Our target was the antirestriction protein ArdA, from Bacillota.

Target sequence: MDKGIVFRAYIENLGLYNSGIDCGKWISFPLKCSNGNLKNEIRKILSEIQIDEMGKHEYFFADFDSAIVGLTRCLYEYDNITLLNYLANEIVKMDCSIEKFESMLEYGTSTYSTSELISLIRSSDSFLFLDNVNSDYDLGYEYAENSGLFTESLNDLGTLRNYIDYEGYGRDIRLREGGMYTLHGYISMTDDIKTSFDAASL

Starting minibinder: MEELIRRFLEEAFERFERGEFPNSDEVQAYIRDFLEENGMSEREIRQFRRFLRDALERREGRDRNYLKFLYLFYVNAVLYFLQ

Predicted complex (target, then binder):
Amino acid sequence: MDKGIVFRAYIENLGLYNSGIDCGKWISFPLKCSNGNLKNEIRKILSEIQIDEMGKHEYFFADFDSAIVGLTRCLYEYDNITLLNYLANEIVKMDCSIEKFESMLEYGTSTYSTSELISLIRSSDSFLFLDNVNSDYDLGYEYAENSGLFTESLNDLGTLRNYIDYEGYGRDIRLREGGMYTLHGYISMTDDIKTSFDAASL
Amino acid sequence: MEELIRRFLEEAFERFERGEFPNSDEVQAYIRDFLEENGMSEREIRQFRRFLRDALERREGRDRNYLKFLYLFYVNAVLYFLQ
């Protein structure tokens, strides 16, 4: 993530929008809290779009922007700023690569709410990602030759090793694992989503 | 606006296939030149980024090499605006 920005959102005053007035601004996530107080930073943002402490708290997100492919289609106009900030911080500290995360988004499980996205990020170990494995042949070759499972058996084949049907083997692996080829490589889900996240705890 | 972006992408892909984008700076410079040459407003620049994102996410039946090109250009279109 360049400059520590995961995504940007255009936050807009809903009441003014319904009156035909555009009053909003782009904000970057994770929010930068100069005093370490998130509530104060949120209050400043809302005051800049004319939402005061005494009135209804009515805003929405009219647009999203991110270099993480597939992320913005999983973000919603009526999400809340605290939950989005929590998500952004979870993405910053996630232990998987951007390419794996984008492949998990493409795989499409646990992507229908911000809470599900957080659960997905925390379950990155439930996915196998093979970078730049883009075909059944590549997958079969990877499992046969680079897994270490068949090293001695392959050596024992001698010249028969030249006749391995890597494509057929790879197809069977993909179908068995329920995997798919993404822009970045092969991904499959090897275990269940482990963590349930409760947005109400925020 | 859509036809202008499609023509830009056609020309850019030909250059991509010739290896003319070895790093992010050259991609961003090429995008900047296009946006400035056409005098694009902030709204039109957002439409440009959205067009690329939608094309990439729809996977519009394009081959893998073209999708890698779209990915490179989309990521750099976003990164250009973080500057």

All structures and binding changes here were computed predictions, not laboratory measurements.

The first design made the swap L82E in the binder's fourth helix, where leucine rested against ArdA's I5 and R8. The predicted effect was neutral, so the starting binder remained the parent sequence, the best so far. Glutamate kept the I5 contact, suggesting that leucine was not essential.

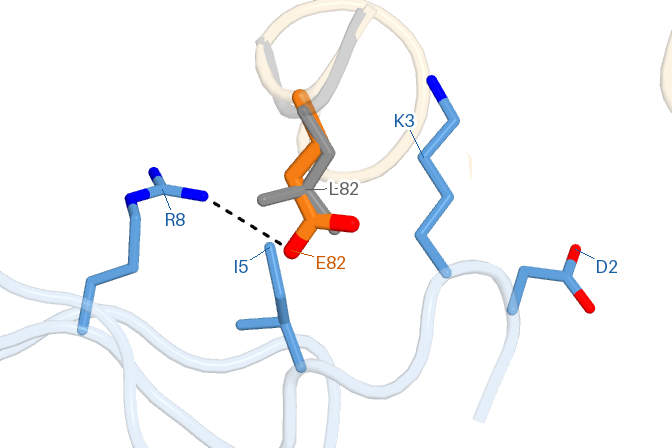
L82E near target residues D2, K3, I5 and R8, with the old side chain gray, the new one orange and the target's residues blue. Here and below, any dashes link polar atoms that lie close in one sampled model; the text goes by what most predictions agree on, which may be fewer bonds.

Next came G61S, at a loop glycine with no steady target contact. The ranking hardly moved. Serine found no partner either, though binder R49 no longer sat near ArdA's like-charged R8.

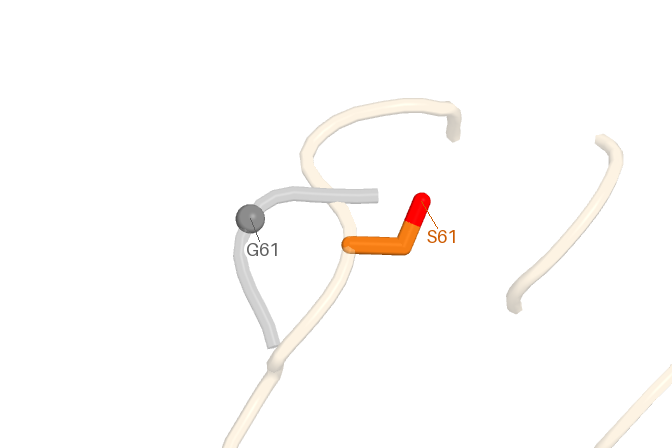
G61S, with the old binder laid onto the new pose and no target residue in range.

In the third helix, L56K replaced a leucine lying against ArdA's V69. This design ranked far worse. It could not be placed confidently on the target, plausibly because a charged lysine was costly to bury against valine.

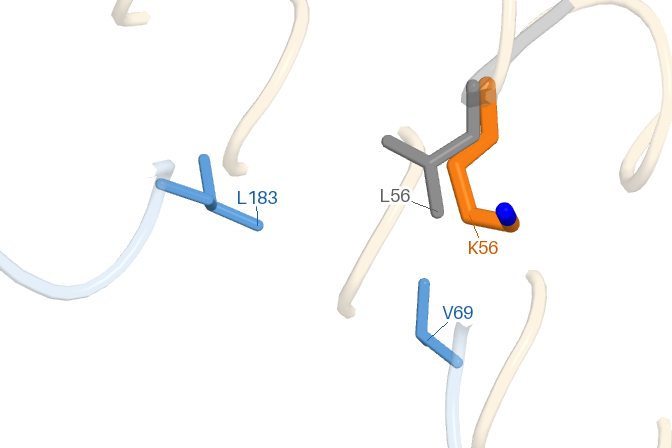
L56K beside target residues V69 and L183.

A turn earlier, R53T removed an arginine that hydrogen-bonded to ArdA's T72. The predicted effect was negative. Threonine made no steady contact, and binder R50 lost its salt bridge to target D63, although binder L56 gained packing with target L183. Threonine probably offered too little to replace what arginine had supplied.

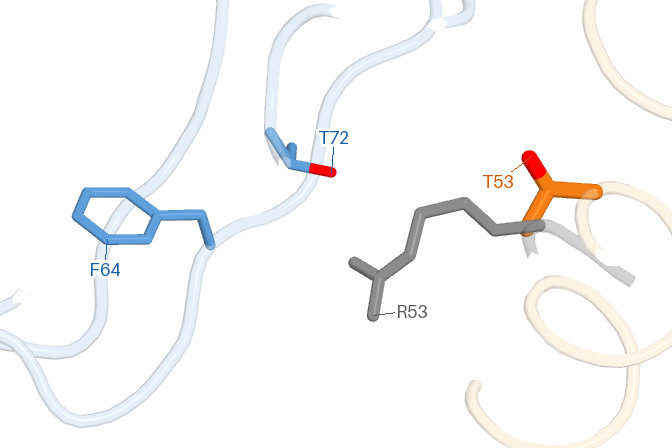
R53T with target residues F64 and T72.

R59Q changed a loop arginine that formed a salt bridge with ArdA's E106. It ranked level with the parent sequence. Glutamine only grazed E106, so that bridge apparently contributed little.

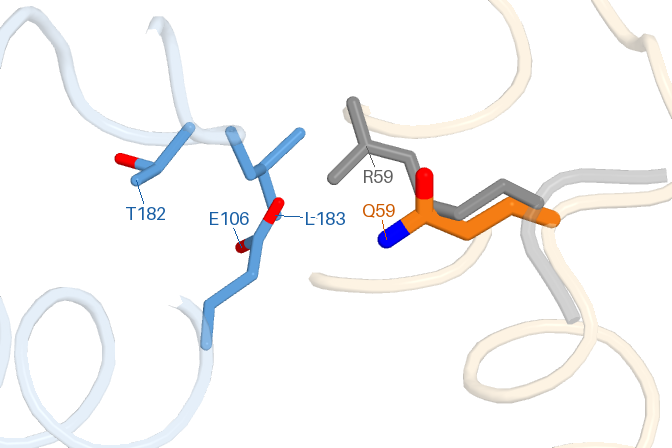
R59Q near target residues E106, T182 and L183.

Then came R50I/E57L/Y71I. In the third helix, R50 had paired with ArdA's D63, and E57 had hydrogen-bonded to its G70 backbone. In the fourth, Y71 had nestled among target V69, E102, L183 and H184, hydrogen-bonding to E102. The predicted effect was strongly negative, and no reliable binding arrangement emerged. Losing the aromatic ring and polar contacts together may have been too much, but no single swap could be blamed.

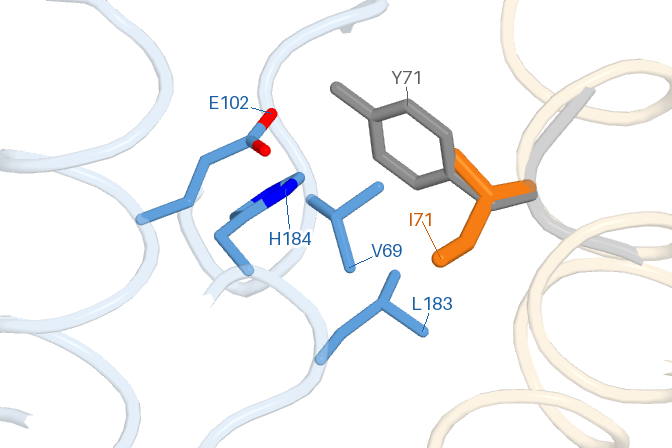
Y71I, laid onto the earlier design's pose, with target residues V69, E102, L183 and H184.

R53I returned to the arginine bonded to ArdA's T72. The ranking was essentially unchanged. Isoleucine leaned against target V69, and this hydrophobic contact perhaps compensated for the lost hydrogen bond in a way the smaller threonine had not.

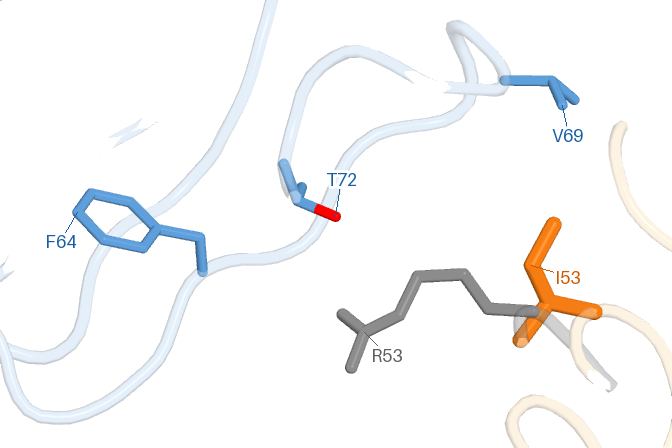
R53I with target residues F64, V69 and T72.

In A55S/E57D/Q83R, the third helix's A55 had no steady partner, E57 bonded to ArdA's G70 backbone, and the terminal Q83 brushed its K3. The predicted effect was neutral. Aspartate formed a salt bridge with target R73, possibly an even trade, while the new serine and arginine made no lasting contact.

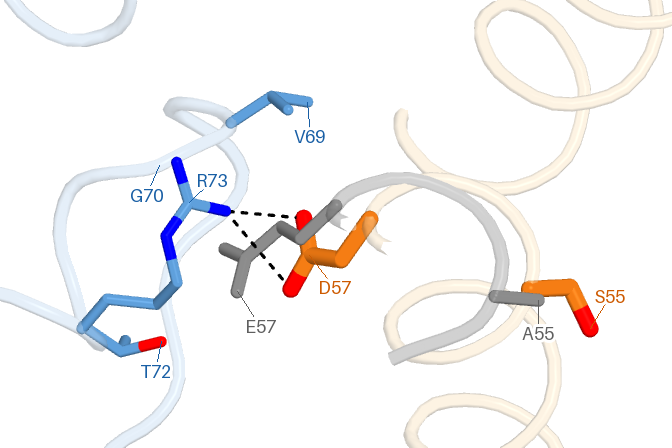
E57D and A55S near target residues V69, G70, T72 and R73.

F16Y/K68L/L82E altered a first-helix phenylalanine with no steady contact, a fourth-helix lysine that skimmed ArdA's N132 and L183, and the leucine against its I5 and R8. This design ranked better and became the parent sequence. L68 settled against target L183, E82 kept target I5, and Y16 stayed unengaged, while binder R64 lost its bond to the target's T182 backbone. Since L82E alone had been neutral, leucine meeting leucine was an attractive explanation, but K68L was not isolated.

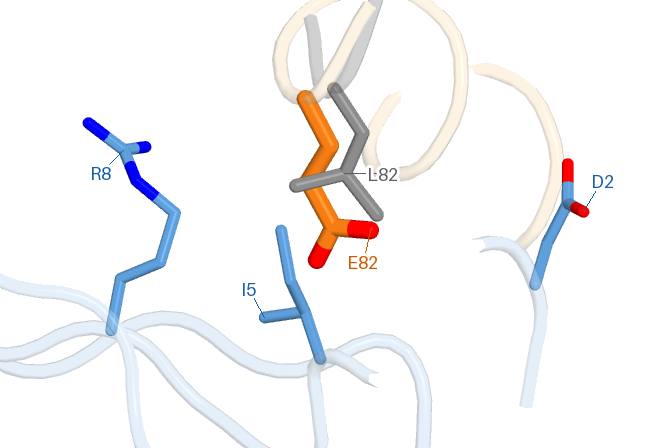
L82E beside target residues D2, I5 and R8.

E14D shortened a first-helix glutamate that had no steady hold on ArdA. Against the new parent sequence, it ranked about the same. Aspartate kept the charge and likewise found no partner.

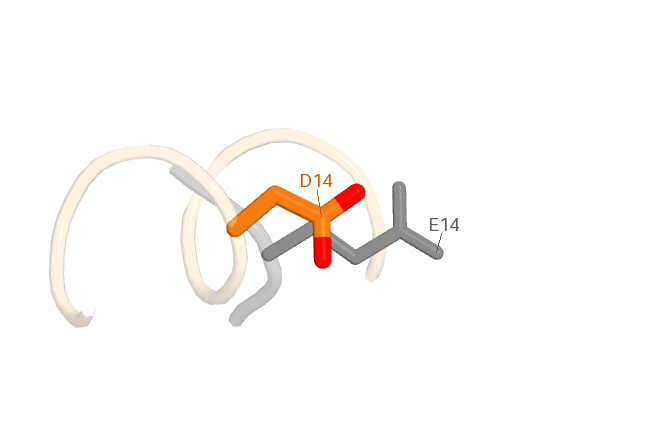
E14D, with no target residue close enough to draw.

F73I replaced a fourth-helix phenylalanine, also without a steady target contact. The predicted effect was negligible, presumably because isoleucine too stayed out of the interface.

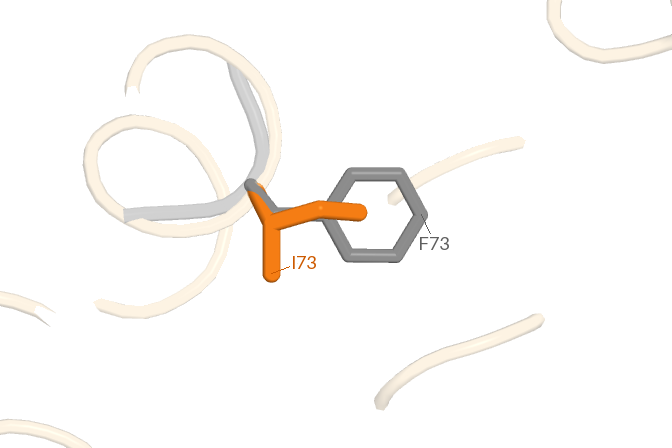
F73I, with no target residue in range.

E14D/R15V/L68K combined two non-contacting first-helix positions with the leucine on ArdA's L183. It ranked worse. D14 and V15 made no steady contact, and the restored lysine only brushed L183. That fitted a preference for hydrophobic packing at binder position 68, although R15V could also have contributed.

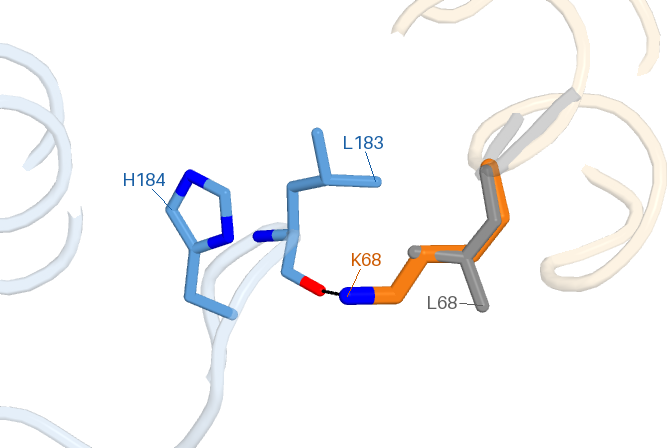
L68K beside target residues L183 and H184.

At the binder's tail, Q83S replaced the glutamine that lightly touched ArdA's K3. The ranking held steady. Serine touched K3 just as lightly, suggesting that little depended on this position.

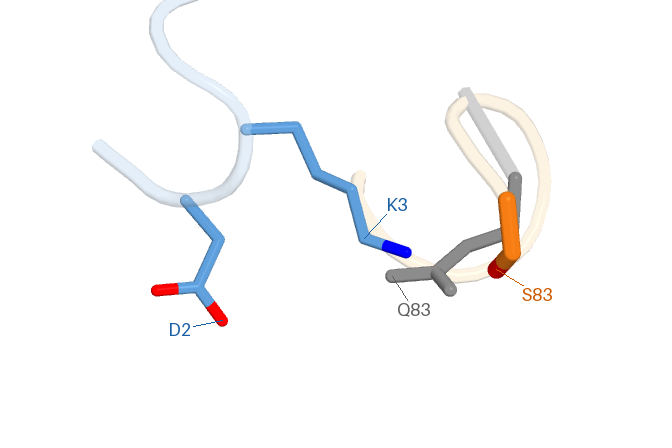
Q83S near target residues D2 and K3.

I45Q changed a third-helix isoleucine with no steady target contact. The predicted effect was positive, and the swap joined the parent sequence. Glutamine had no partner either, so its own contacts did not explain the gain. Elsewhere, binder L79 gained packing with ArdA's D2, binder F81 with its W26 and D65, and binder R49 no longer neighbored its R8, perhaps reflecting a small shift in fit.

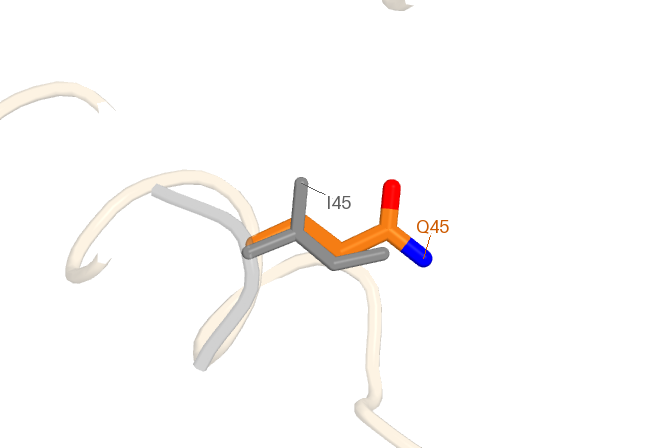
I45Q, with no target residue near enough to show.

F81S then removed the fourth-helix ring lying against ArdA's R8, W26 and D65. The design ranked better and was carried forward. Serine hydrogen-bonded to R8 through both side chain and backbone. Binder R46 now lay against target W26, giving up its salt bridge to target D63. The binder also lost E57's bond to target G70 and L79's packing with target D2, and its R49 neared R8 again. The new hydrogen bonds and repacking plausibly outweighed those costs.

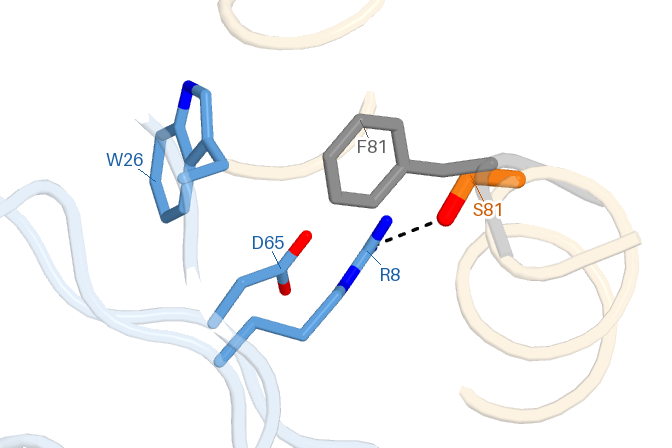
F81S with target residues R8, W26 and D65.

R64P/L79D/E82P spanned the fourth helix. R64 had hydrogen-bonded to ArdA's N134 and L183 backbone, L79 had grazed its M1 and A67, and E82 had rested on its I5 and R8. The predicted effect was large and negative. P64 made no steady contact, D79 pressed against the target's like-charged D2, and P82 scarcely reached R8. Binder L56 also left target V69, and binder S81 lost its backbone bond to R8, despite some gains elsewhere. Helix distortion by proline and charge repulsion were both plausible causes, but could not be separated.

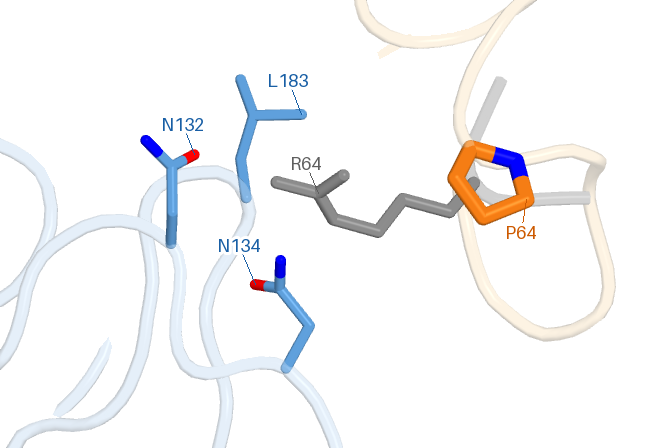
R64P near target residues N132, N134 and L183.

R59N revisited the loop arginine paired with ArdA's E106. It ranked alongside the parent sequence. Asparagine made no steady contact, again suggesting that this salt bridge was dispensable.

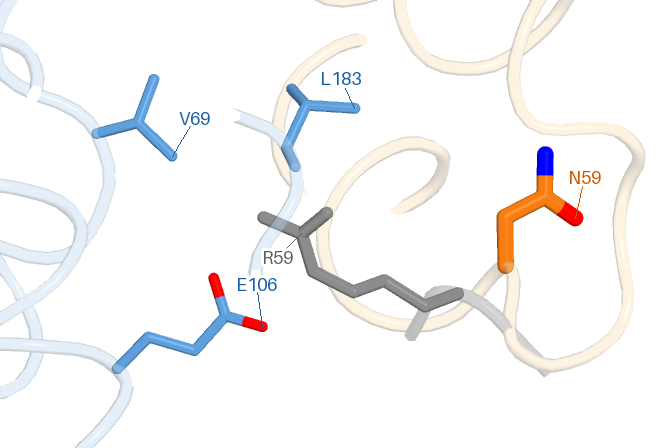
R59N with target residues V69, E106 and L183.

P22R/L68R/E82F changed a non-contacting loop proline, the leucine on ArdA's L183, and the glutamate on its I5 and R8. The design ranked worse. Neither new arginine engaged the target. F82 kept the packing partners of E82, and binder L79 gained target D2 and A67, but binder S81 lost its hydrogen bonds to R8. The losses at positions 68 and 81 may both have mattered, though no swap was isolated.

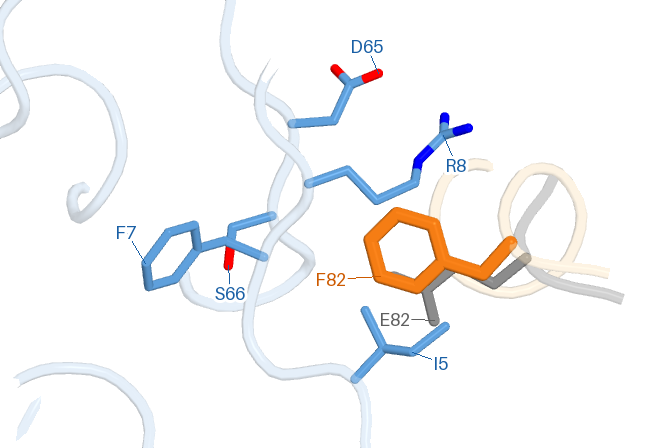
E82F among target residues I5, F7, R8, D65 and S66.

The best design overall therefore carried F16Y/I45Q/K68L/F81S/L82E. It ranked far better than the start, with a confidently predicted interface.

Final sequence: MEELIRRFLEEAFERYERGEFPNSDEVQAYIRDFLEENGMSEREQRQFRRFLRDALERREGRDRNYLLFLYLFYVNAVLYSEQ

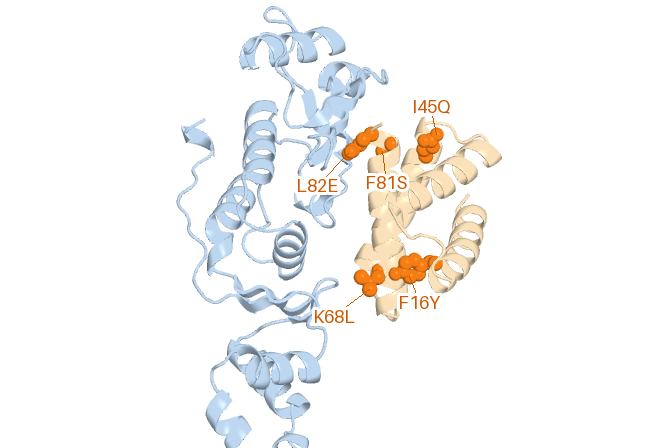
The final complex, with ArdA pale blue, the binder pale orange and side chains differing from the start as orange spheres.

So what did ArdA want from a binder? The predictions favored hydrophobic cover for its V69 and L183, supplied by binder L56, L68 and Y71, with that tyrosine also hydrogen-bonding to target E102. Binder Y74 and V78, never varied, extended the surface over target S66 and A67. At binder position 81, a small hydrogen-bonding serine facing target R8 was preferred to phenylalanine, and glutamine at 45 helped, apparently indirectly. Position 53 accepted either arginine reaching target T72 or isoleucine against V69.

Around these, binder R49, R50 and E57 paired with target D65, D63 and R73 respectively, binder R64 bonded to target N134, and binder R46 lay on target W26, though their individual worth remained untested. Binder positions 59, 82 and 83 tolerated the single swaps tried. The predictions argued against lysine at 56 and threonine at 53. Less certainly, since these came in combinations, they also disfavored positive charge at 68, prolines in the fourth helix, an acid beside target D2, and stripping away Y71 together with the polar contacts of R50 and E57.